# Side-chain replacements in a nanobody against holo-ACP synthase

The target was holo-ACP synthase from Eubacteriales.

Target sequence: METLDRRFLQTEDPFYQMTYTEEEQLQGACSNDPSAYFCLRFAGKEAVFKALNTSPDTVRRWNQIEILNRATGAPLVNLYGDVKNAAARAGIKNIHLSLSYDKEYAVAFCVTSE

Starting nanobody, numbered sequentially along the chain: QVQLVEYGGGSVQAGGYLRLSCVASGSISGIIQTGWYRQAPGKERELVASIDSAGGTNYADSVKGRFTISRDNAKNTVYLQMNSLKPEDTAVYYCAALVLGRSFTRYWGQGTQVTVSS

This is the structural model for those sequences.
């Protein structure tokens, strides 16, 4: 059985708790490759933030950007808090996210639309 | 490989201040978070403050309003300004950098002693 990154589990690292929502943490724990799951979500959160093109002060916590899987396996992006409000003010209605993981890197690409 | 070196530890009286520096070198392009941790004798290492690549900061409740974390990207240096120091702040302070690659990897400095006397 594949487990979470042992370093985070053993240290109870605040970064982990503050970067991922409870649902992301649950999905990651049940994933075949938790390391890939969490690395892809971090890359995804960075891509979403850049695509929102908002004030740098908008993102206070990375767990206000939640990336889950749709039933189809495609990424599902949920926004909360200040990030959700910033997206609404910018007129953003749709967020399209693509995630890719290879032997060296986690890569994400994000496009928004009205 | 990332190397971290802490500077600025020492002894001060309660109510005093210190400024710690953490200088990063090596393969630093993947650093997504830098933080200060502390460990008092007989206690677990705990996060004091952190700053991420977007400039977001986090503080332990016990230091909020007294400590400030900041970053100078040109010098690859993260600072911890510690004001209104209390004897309870006595600990070894460690700098840590979190690096994103295929996985998350944390690198640690060797630590610097901070001693606050009453």
């Amino acid at each position: 059985m594949e487990t979470l990154d042992r370093r985070f589990l053993q240290t109870e690292d605040p970064f982990y708790q503050m970067t991922y929502t409870e649902e992301e943490q649950l999905q990651g724990a049940c994933s075949n490759d938790p390391s890939a799951y969490f690395c892809l979500r971090f890359a995804g959160k960075e891509a979403v933030f850049k695509a929102l093109n908002t004030s740098p002060d908008t993102v206070r916590r990375w767990n206000q950007i939640e990336i889950l899987n749709r039933a189809t396996g495609a990424p599902l992006v949920n926004l909360y808090g200040d990030v959700k409000n910033a997206a609404a003010r910018a007129g953003i209605k749709n967020i399209h996210l693509s995630l890719s993981y290879d032997k060296e890197y986690a890569v994400a690409f994000c496009v928004t639309s009205e | 490989q990332v190397q971290l070196v802490e500077y600025g530890g020492g002894s001060v009286q309660a109510g005093g201040y210190l400024r710690l520096s953490c200088v990063a070198s090596g393969s630093i392009s993947g650093i997504i978070q830098t933080g200060w941790y502390r460990q008092a004798p007989g206690k677990e290492r705990e996060l004091v403050a952190s700053i991420d690549s977007a400039g977001g900061t986090n503080y332990a409740d016990s230091v909020k309003g007294r400590f400030t974390i900041s970053r100078d990207n040109a010098k690859n240096t993260v600072y911890l300004q510690m004001n209104s120091l209390k004897p309870e702040d006595t600990a070894v302070y460690y700098c840590a950098a979190l690096v994103l690659g295929r996985s998350f990897t944390r690198y640690w400095g060797q630590g610097t002693q901070v001693t606050v006397s009453s």

All structures and outcomes described here were computed, and none was measured in an experiment.

## Variant 1: L100F/R102S

In the nanobody's CDR3, L100 lay against target C39 and F42, while R102 contacted target Y101, K103 and E104, hydrogen bonding to Y101 and the K103 backbone. With L100F/R102S, predicted affinity fell sharply, and the starting design remained the current lead. No reliable pose was obtained. Serine probably could not match arginine's reach, and phenylalanine may have crowded the helical surface, but the two effects were not separated.

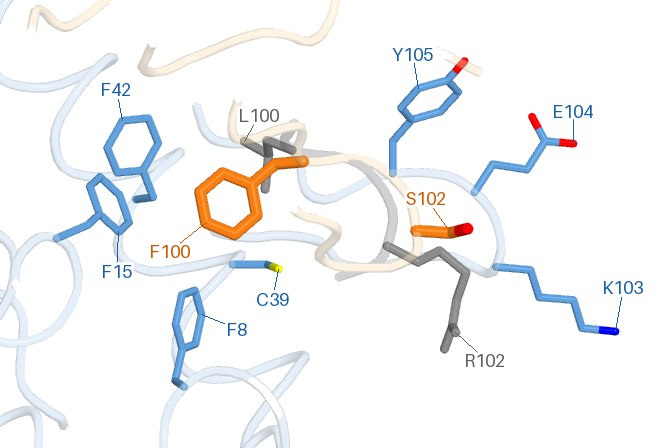
L100F/R102S laid onto the earlier pose near target C39, F42, K103 and E104, with old side chains gray, new ones orange and target residues blue. Dashes in these pictures mark polar contacts in a single prediction; some don't hold up in repeat predictions, and the text doesn't count them.

## Variant 2: D52E

D52 in CDR2 rested against target W62 and hydrogen bonded to it. D52E, which kept the charge and added a methylene, greatly reduced predicted binding and was not retained. The model could not place this variant with confidence. A longer side chain may have fitted poorly beside the indole ring.

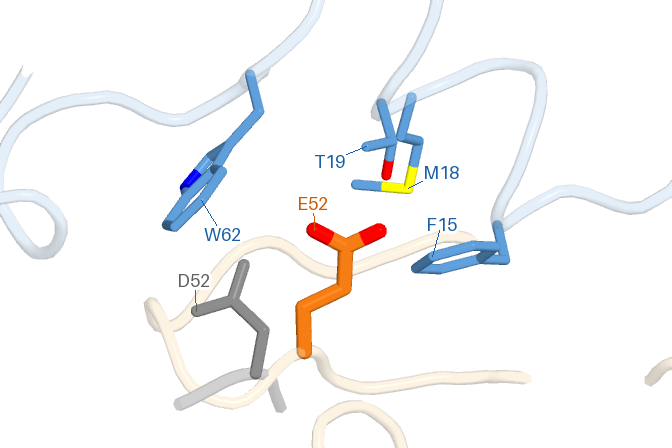
D52E with target F15, M18, T19 and W62.

## Variant 3: S53V

The neighboring CDR2 residue, S53, made only marginal contact with target E46. S53V ranked worse than the current lead and was dropped. Its binding mode was uncertain, but a branched, nonpolar group plausibly suited the space near a carboxylate less well than a small hydroxyl did.

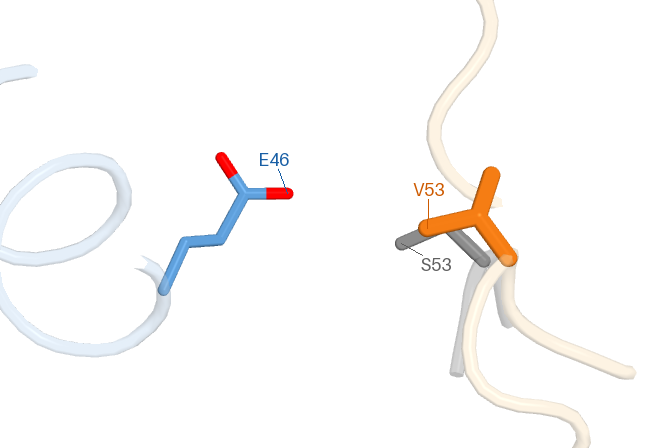
S53V laid onto the earlier pose beside target E46.

## Variant 4: N58Y

N58, also in CDR2, packed against target M18. Predicted affinity increased with N58Y, and this variant became the current lead. The tyrosine lay against target P14 instead, and the favorable pairing of an aromatic ring with proline may explain the gain. Elsewhere, the hydrogen bond to target W62 passed from nanobody D52 to S53, nanobody A54 reached target V59, and nanobody F104 lost contact with target F42.

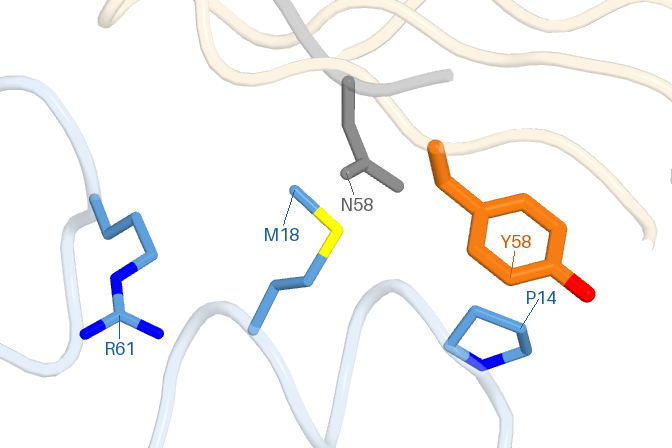
N58Y with target P14, M18 and R61.

## Variant 5: L100V/F104L

Two CDR3 residues covered a hydrophobic patch on the target, with L100 touching C39 and F42, and F104 touching F8, F15, F38 and C39. L100V/F104L had much lower predicted affinity than the current lead and was set aside. No dependable pose emerged. Both replacements shrank the side chain and probably left the patch underfilled, although neither could be blamed individually.

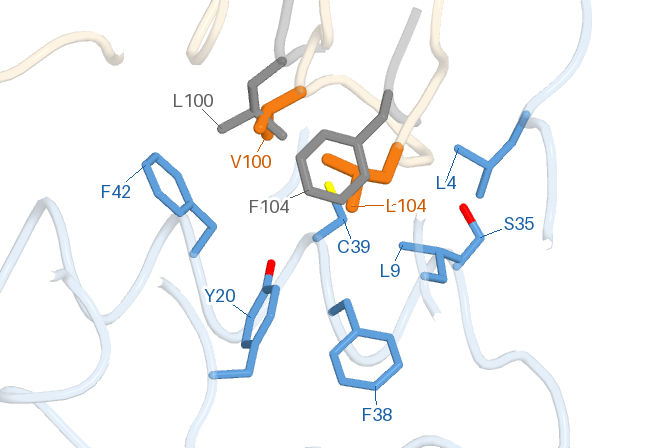
L100V/F104L with target residues including F38, C39 and F42.

## Variant 6: L98F

L98 in CDR3 sat against target F8 and F15. L98F ranked far worse, leaving the current lead in place. The complex was not modelled reliably. Although phenylalanine preserved the hydrophobic character, its rigid ring may have been too bulky for a space that accommodated leucine.

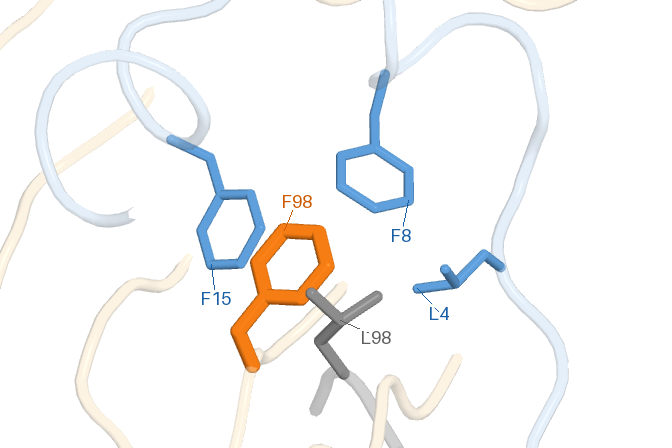
L98F with target L4, F8 and F15.

## Variant 7: I32Q

I32 in CDR1 contacted the rings of target F15 and F42. I32Q caused a large decrease in predicted affinity and was discarded. The pose was unresolved, but a polar amide would be expected to replace isoleucine poorly there, because it gives up water on burial and finds no good hydrogen-bond partner in either ring.

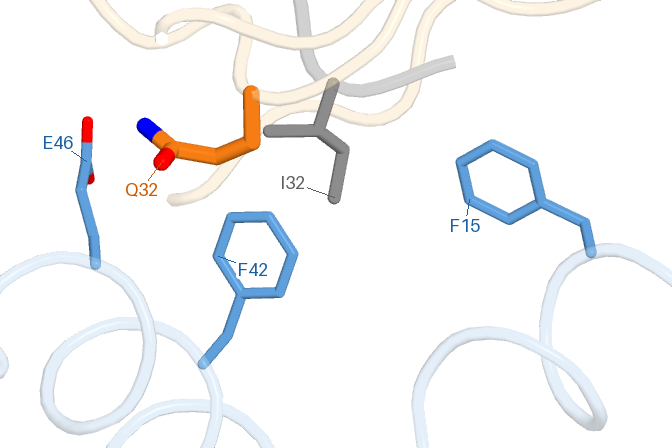
I32Q with target F15, F42 and E46.

## Variant 8: R106L

R106 in CDR3 formed a salt bridge with target D13. Predicted binding was strongly reduced by R106L, and arginine was kept. The variant had no well-defined pose. Loss of the positive charge was a likely cause, since leucine cannot pair with a carboxylate.

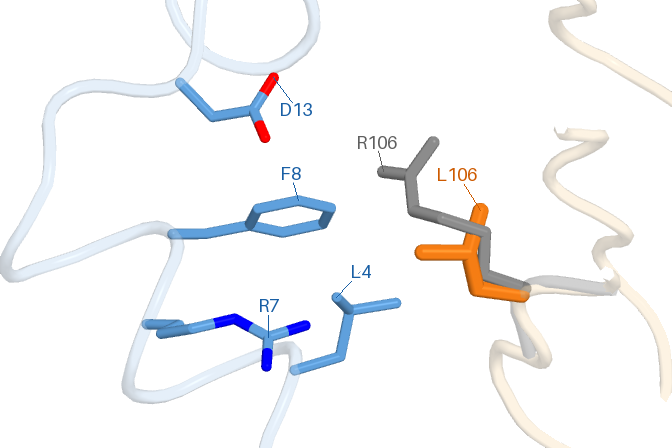
R106L laid onto the earlier pose near target L4, R7, F8 and D13.

## Variant 9: R106G

R106G removed the whole of the CDR3 side chain that paired with target D13. Predicted affinity fell steeply relative to the current lead, which was retained. The binding mode was again uncertain. The similar results for leucine and glycine pointed to the missing charged group, although glycine may also have loosened the loop.

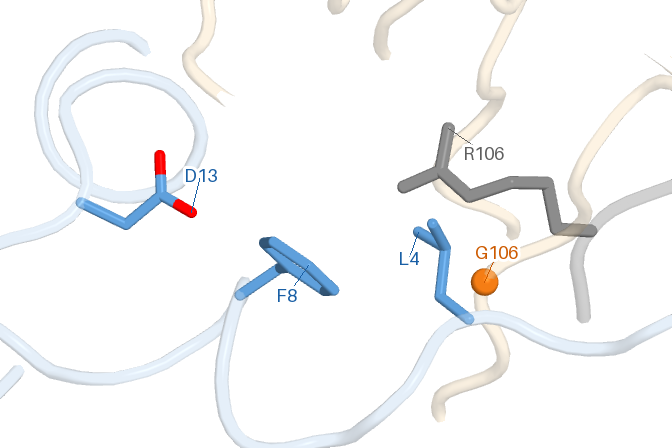
R106G with target L4, F8 and D13.

## Variant 10: G56I

G56 in CDR2 only grazed target M18 and R60. With G56I, predicted binding was essentially unchanged, and the replacement was not carried forward. The isoleucine packed against target V59, R60 and W62. Nanobody D52 regained its contact and hydrogen bond with W62, while nanobody S53 switched its hydrogen bond from W62 to target E46 and nanobody A54 lost target V59. These rearrangements may have offset the added packing.

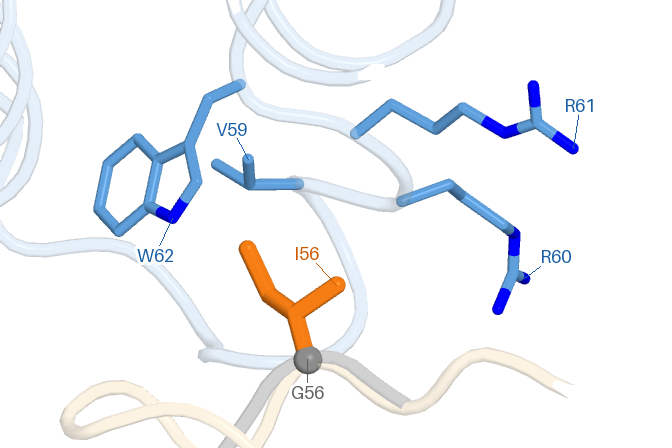
G56I near target V59, R60, R61 and W62, with the earlier nanobody laid onto the new pose.

## Variant 11: I32L

I32L exchanged the CDR1 isoleucine on target F15 and F42 for its isomer. Predicted affinity was lower, so the current lead stood. Leucine touched the same two rings, and the contacts therefore did not explain the decrease. Taken with I32Q, the result suggested that this site was sensitive to shape as well as hydrophobicity.

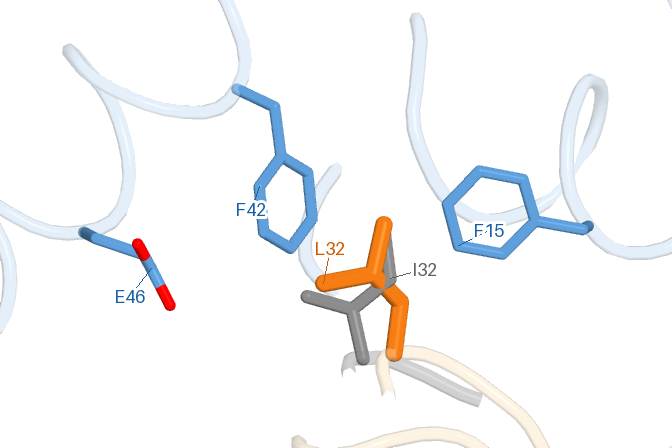
I32L with target F15, F42 and E46.

## Variant 12: A54L

The methyl group of A54 in CDR2 touched target V59 and W62. Predicted affinity rose with A54L, making N58Y/A54L the current lead. Leucine kept both contacts and extended to target F49, R60 and R61. It probably filled a largely nonpolar recess between the two aromatic residues and the adjoining loop that alanine had left partly empty.

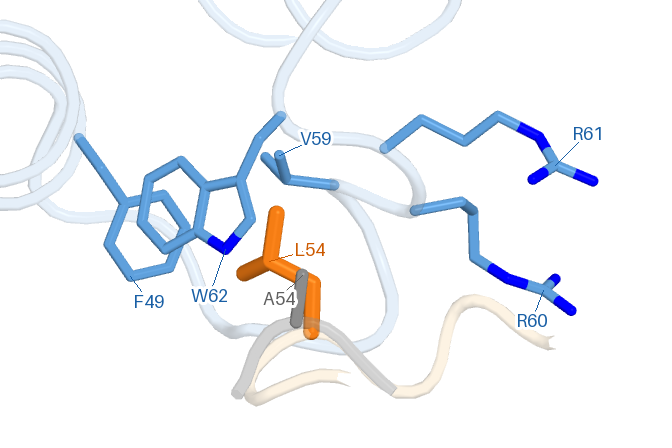
A54L with target F49, V59, R60, R61 and W62.

## Variant 13: Q33D/D52N

Q33 in CDR1 lay against target F15, and D52 in CDR2 now only brushed target M18 and W62. Q33D/D52N improved predicted binding, and both replacements joined the current lead. D33 still contacted F15, whereas N52 formed a hydrogen bond to the backbone of target R60. Asparagine is about the size of aspartate but can donate hydrogen bonds, which may have helped secure the target loop. Neither replacement was tested alone, so the gain could not be assigned to either.

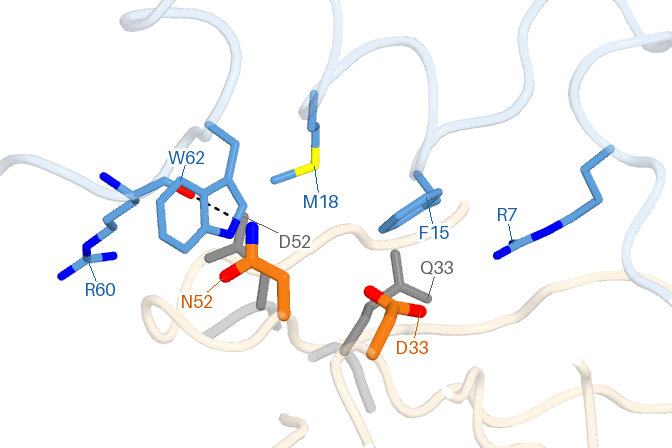
Q33D/D52N with target R7, F15, M18, R60 and W62.

## Variant 14: R106G

R106G was next applied to the current lead, in which this CDR3 arginine engaged the target's N-terminal segment. It made a backbone-to-backbone hydrogen bond with T3 and a salt bridge with D5, and lay against the like-charged R7. The variant ranked far worse and was not kept.

The pose shifted, leaving G106 in slight contact with target Y16. Nanobody L54 lost target R61, nanobody R102 lost its backbone hydrogen bond to target Y101, and nanobody Y58 gained contact with target M18. R106 thus appeared to anchor CDR3, with its pairing to an aspartate outweighing any repulsion from R7.

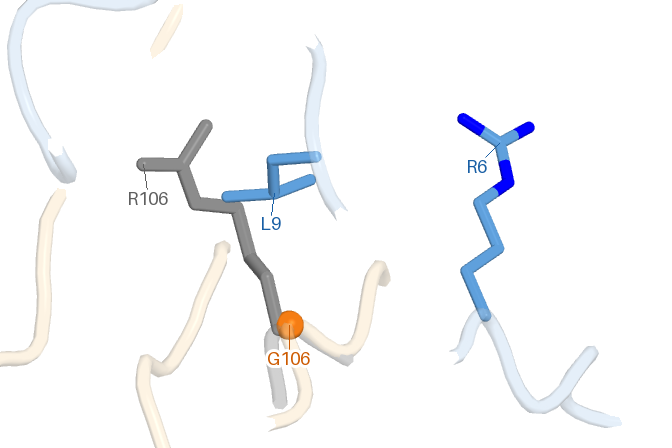
R106G near target R6 and L9, with the earlier nanobody laid onto the new pose.

## Variant 15: Y58E

Y58 in CDR2 rested on target P14. Predicted affinity decreased with Y58E, and tyrosine was retained. The glutamate contacted target M18 and formed a salt bridge with target R61. Nanobody L98 and F104 also reached target L4, and nanobody T105 reached target M1. These additions apparently did not make up for losing the ring on P14, perhaps because a surface salt bridge gains little in competition with water.

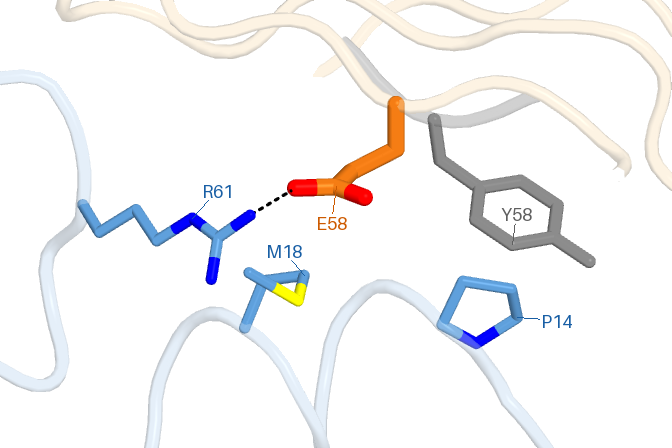
Y58E with target P14, M18 and R61.

## Variant 16: N52E/Y58I

In CDR2, N52 hydrogen bonded to the backbone of target R60, and Y58 covered target P14. Predicted affinity was far lower for N52E/Y58I, and the current lead was kept. E52 hydrogen bonded to target W62 instead, and I58 lay against target M18. Nanobody S53 lost its hydrogen bond to W62, and nanobody L54 lost target R60 and R61. Glutamate may have displaced its neighbors, consistent with the D52E result, but the loss of the P14 contact could also have contributed.

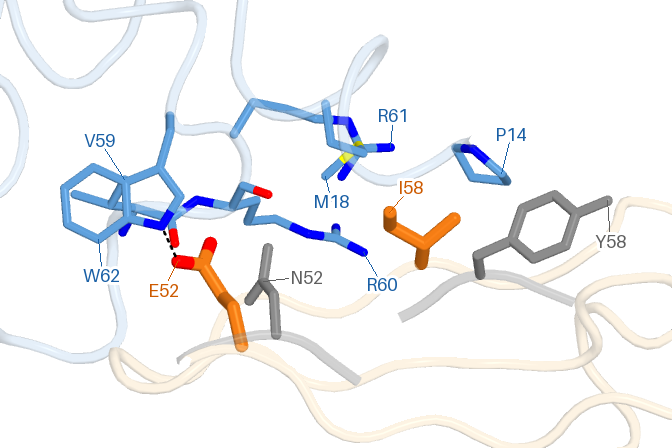
N52E/Y58I with target P14, M18, V59, R60, R61 and W62.

## Overall best design

The best design was the current lead established by variant 13, carrying Q33D/D52N/A54L/N58Y. Its predicted affinity was much higher than that of the starting nanobody, and its interface was modelled with confidence.

Final sequence: QVQLVEYGGGSVQAGGYLRLSCVASGSISGIIDTGWYRQAPGKERELVASINSLGGTYYADSVKGRFTISRDNAKNTVYLQMNSLKPEDTAVYYCAALVLGRSFTRYWGQGTQVTVSS

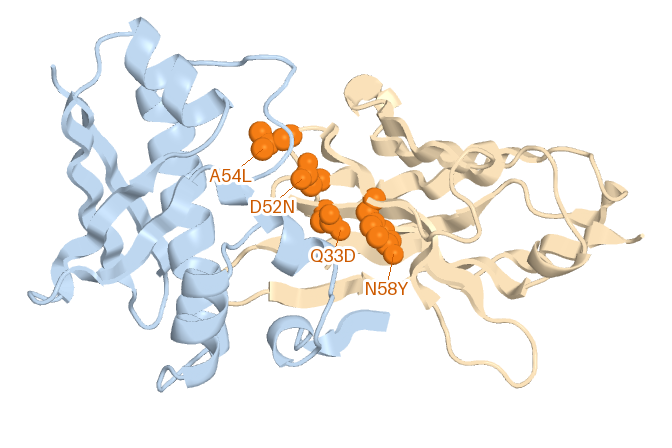
The final complex, with the target pale blue, the nanobody pale orange and the side chains that differ from the start as orange spheres.

## What the predictions favor against this target

The predictions favored closely fitted hydrophobic side chains on the helical patch formed by target F15, F38, C39 and F42. Nanobody I32, L98, L100 and F104 covered this surface, and every variant that altered them ranked worse. Polarity or different branching at 32 and an aromatic ring at 98 were disfavored, while evidence for 100 and 104 came only from paired replacements.

Predicted binding was improved mainly through CDR2. The preferred residues were leucine at 54, against target F49, W62 and the V59 to R61 loop, and tyrosine at 58, against target P14. Short polar residues were favored between the hydrophobic contacts, with N52 (introduced alongside D33) bonding to the target R60 backbone and S53 to target W62. Glutamate at 52 or 58 and valine at 53 were unfavorable, and isoleucine at 56 brought no benefit.

At the edges, the best model had nanobody R102 against target Y101 to E104, and nanobody residues 104 to 108 running along the target's N-terminal segment with backbone hydrogen bonds. The predictions supported keeping R102, although it was changed only together with L100. They consistently favored arginine at 106, paired with a target aspartate, over leucine or glycine.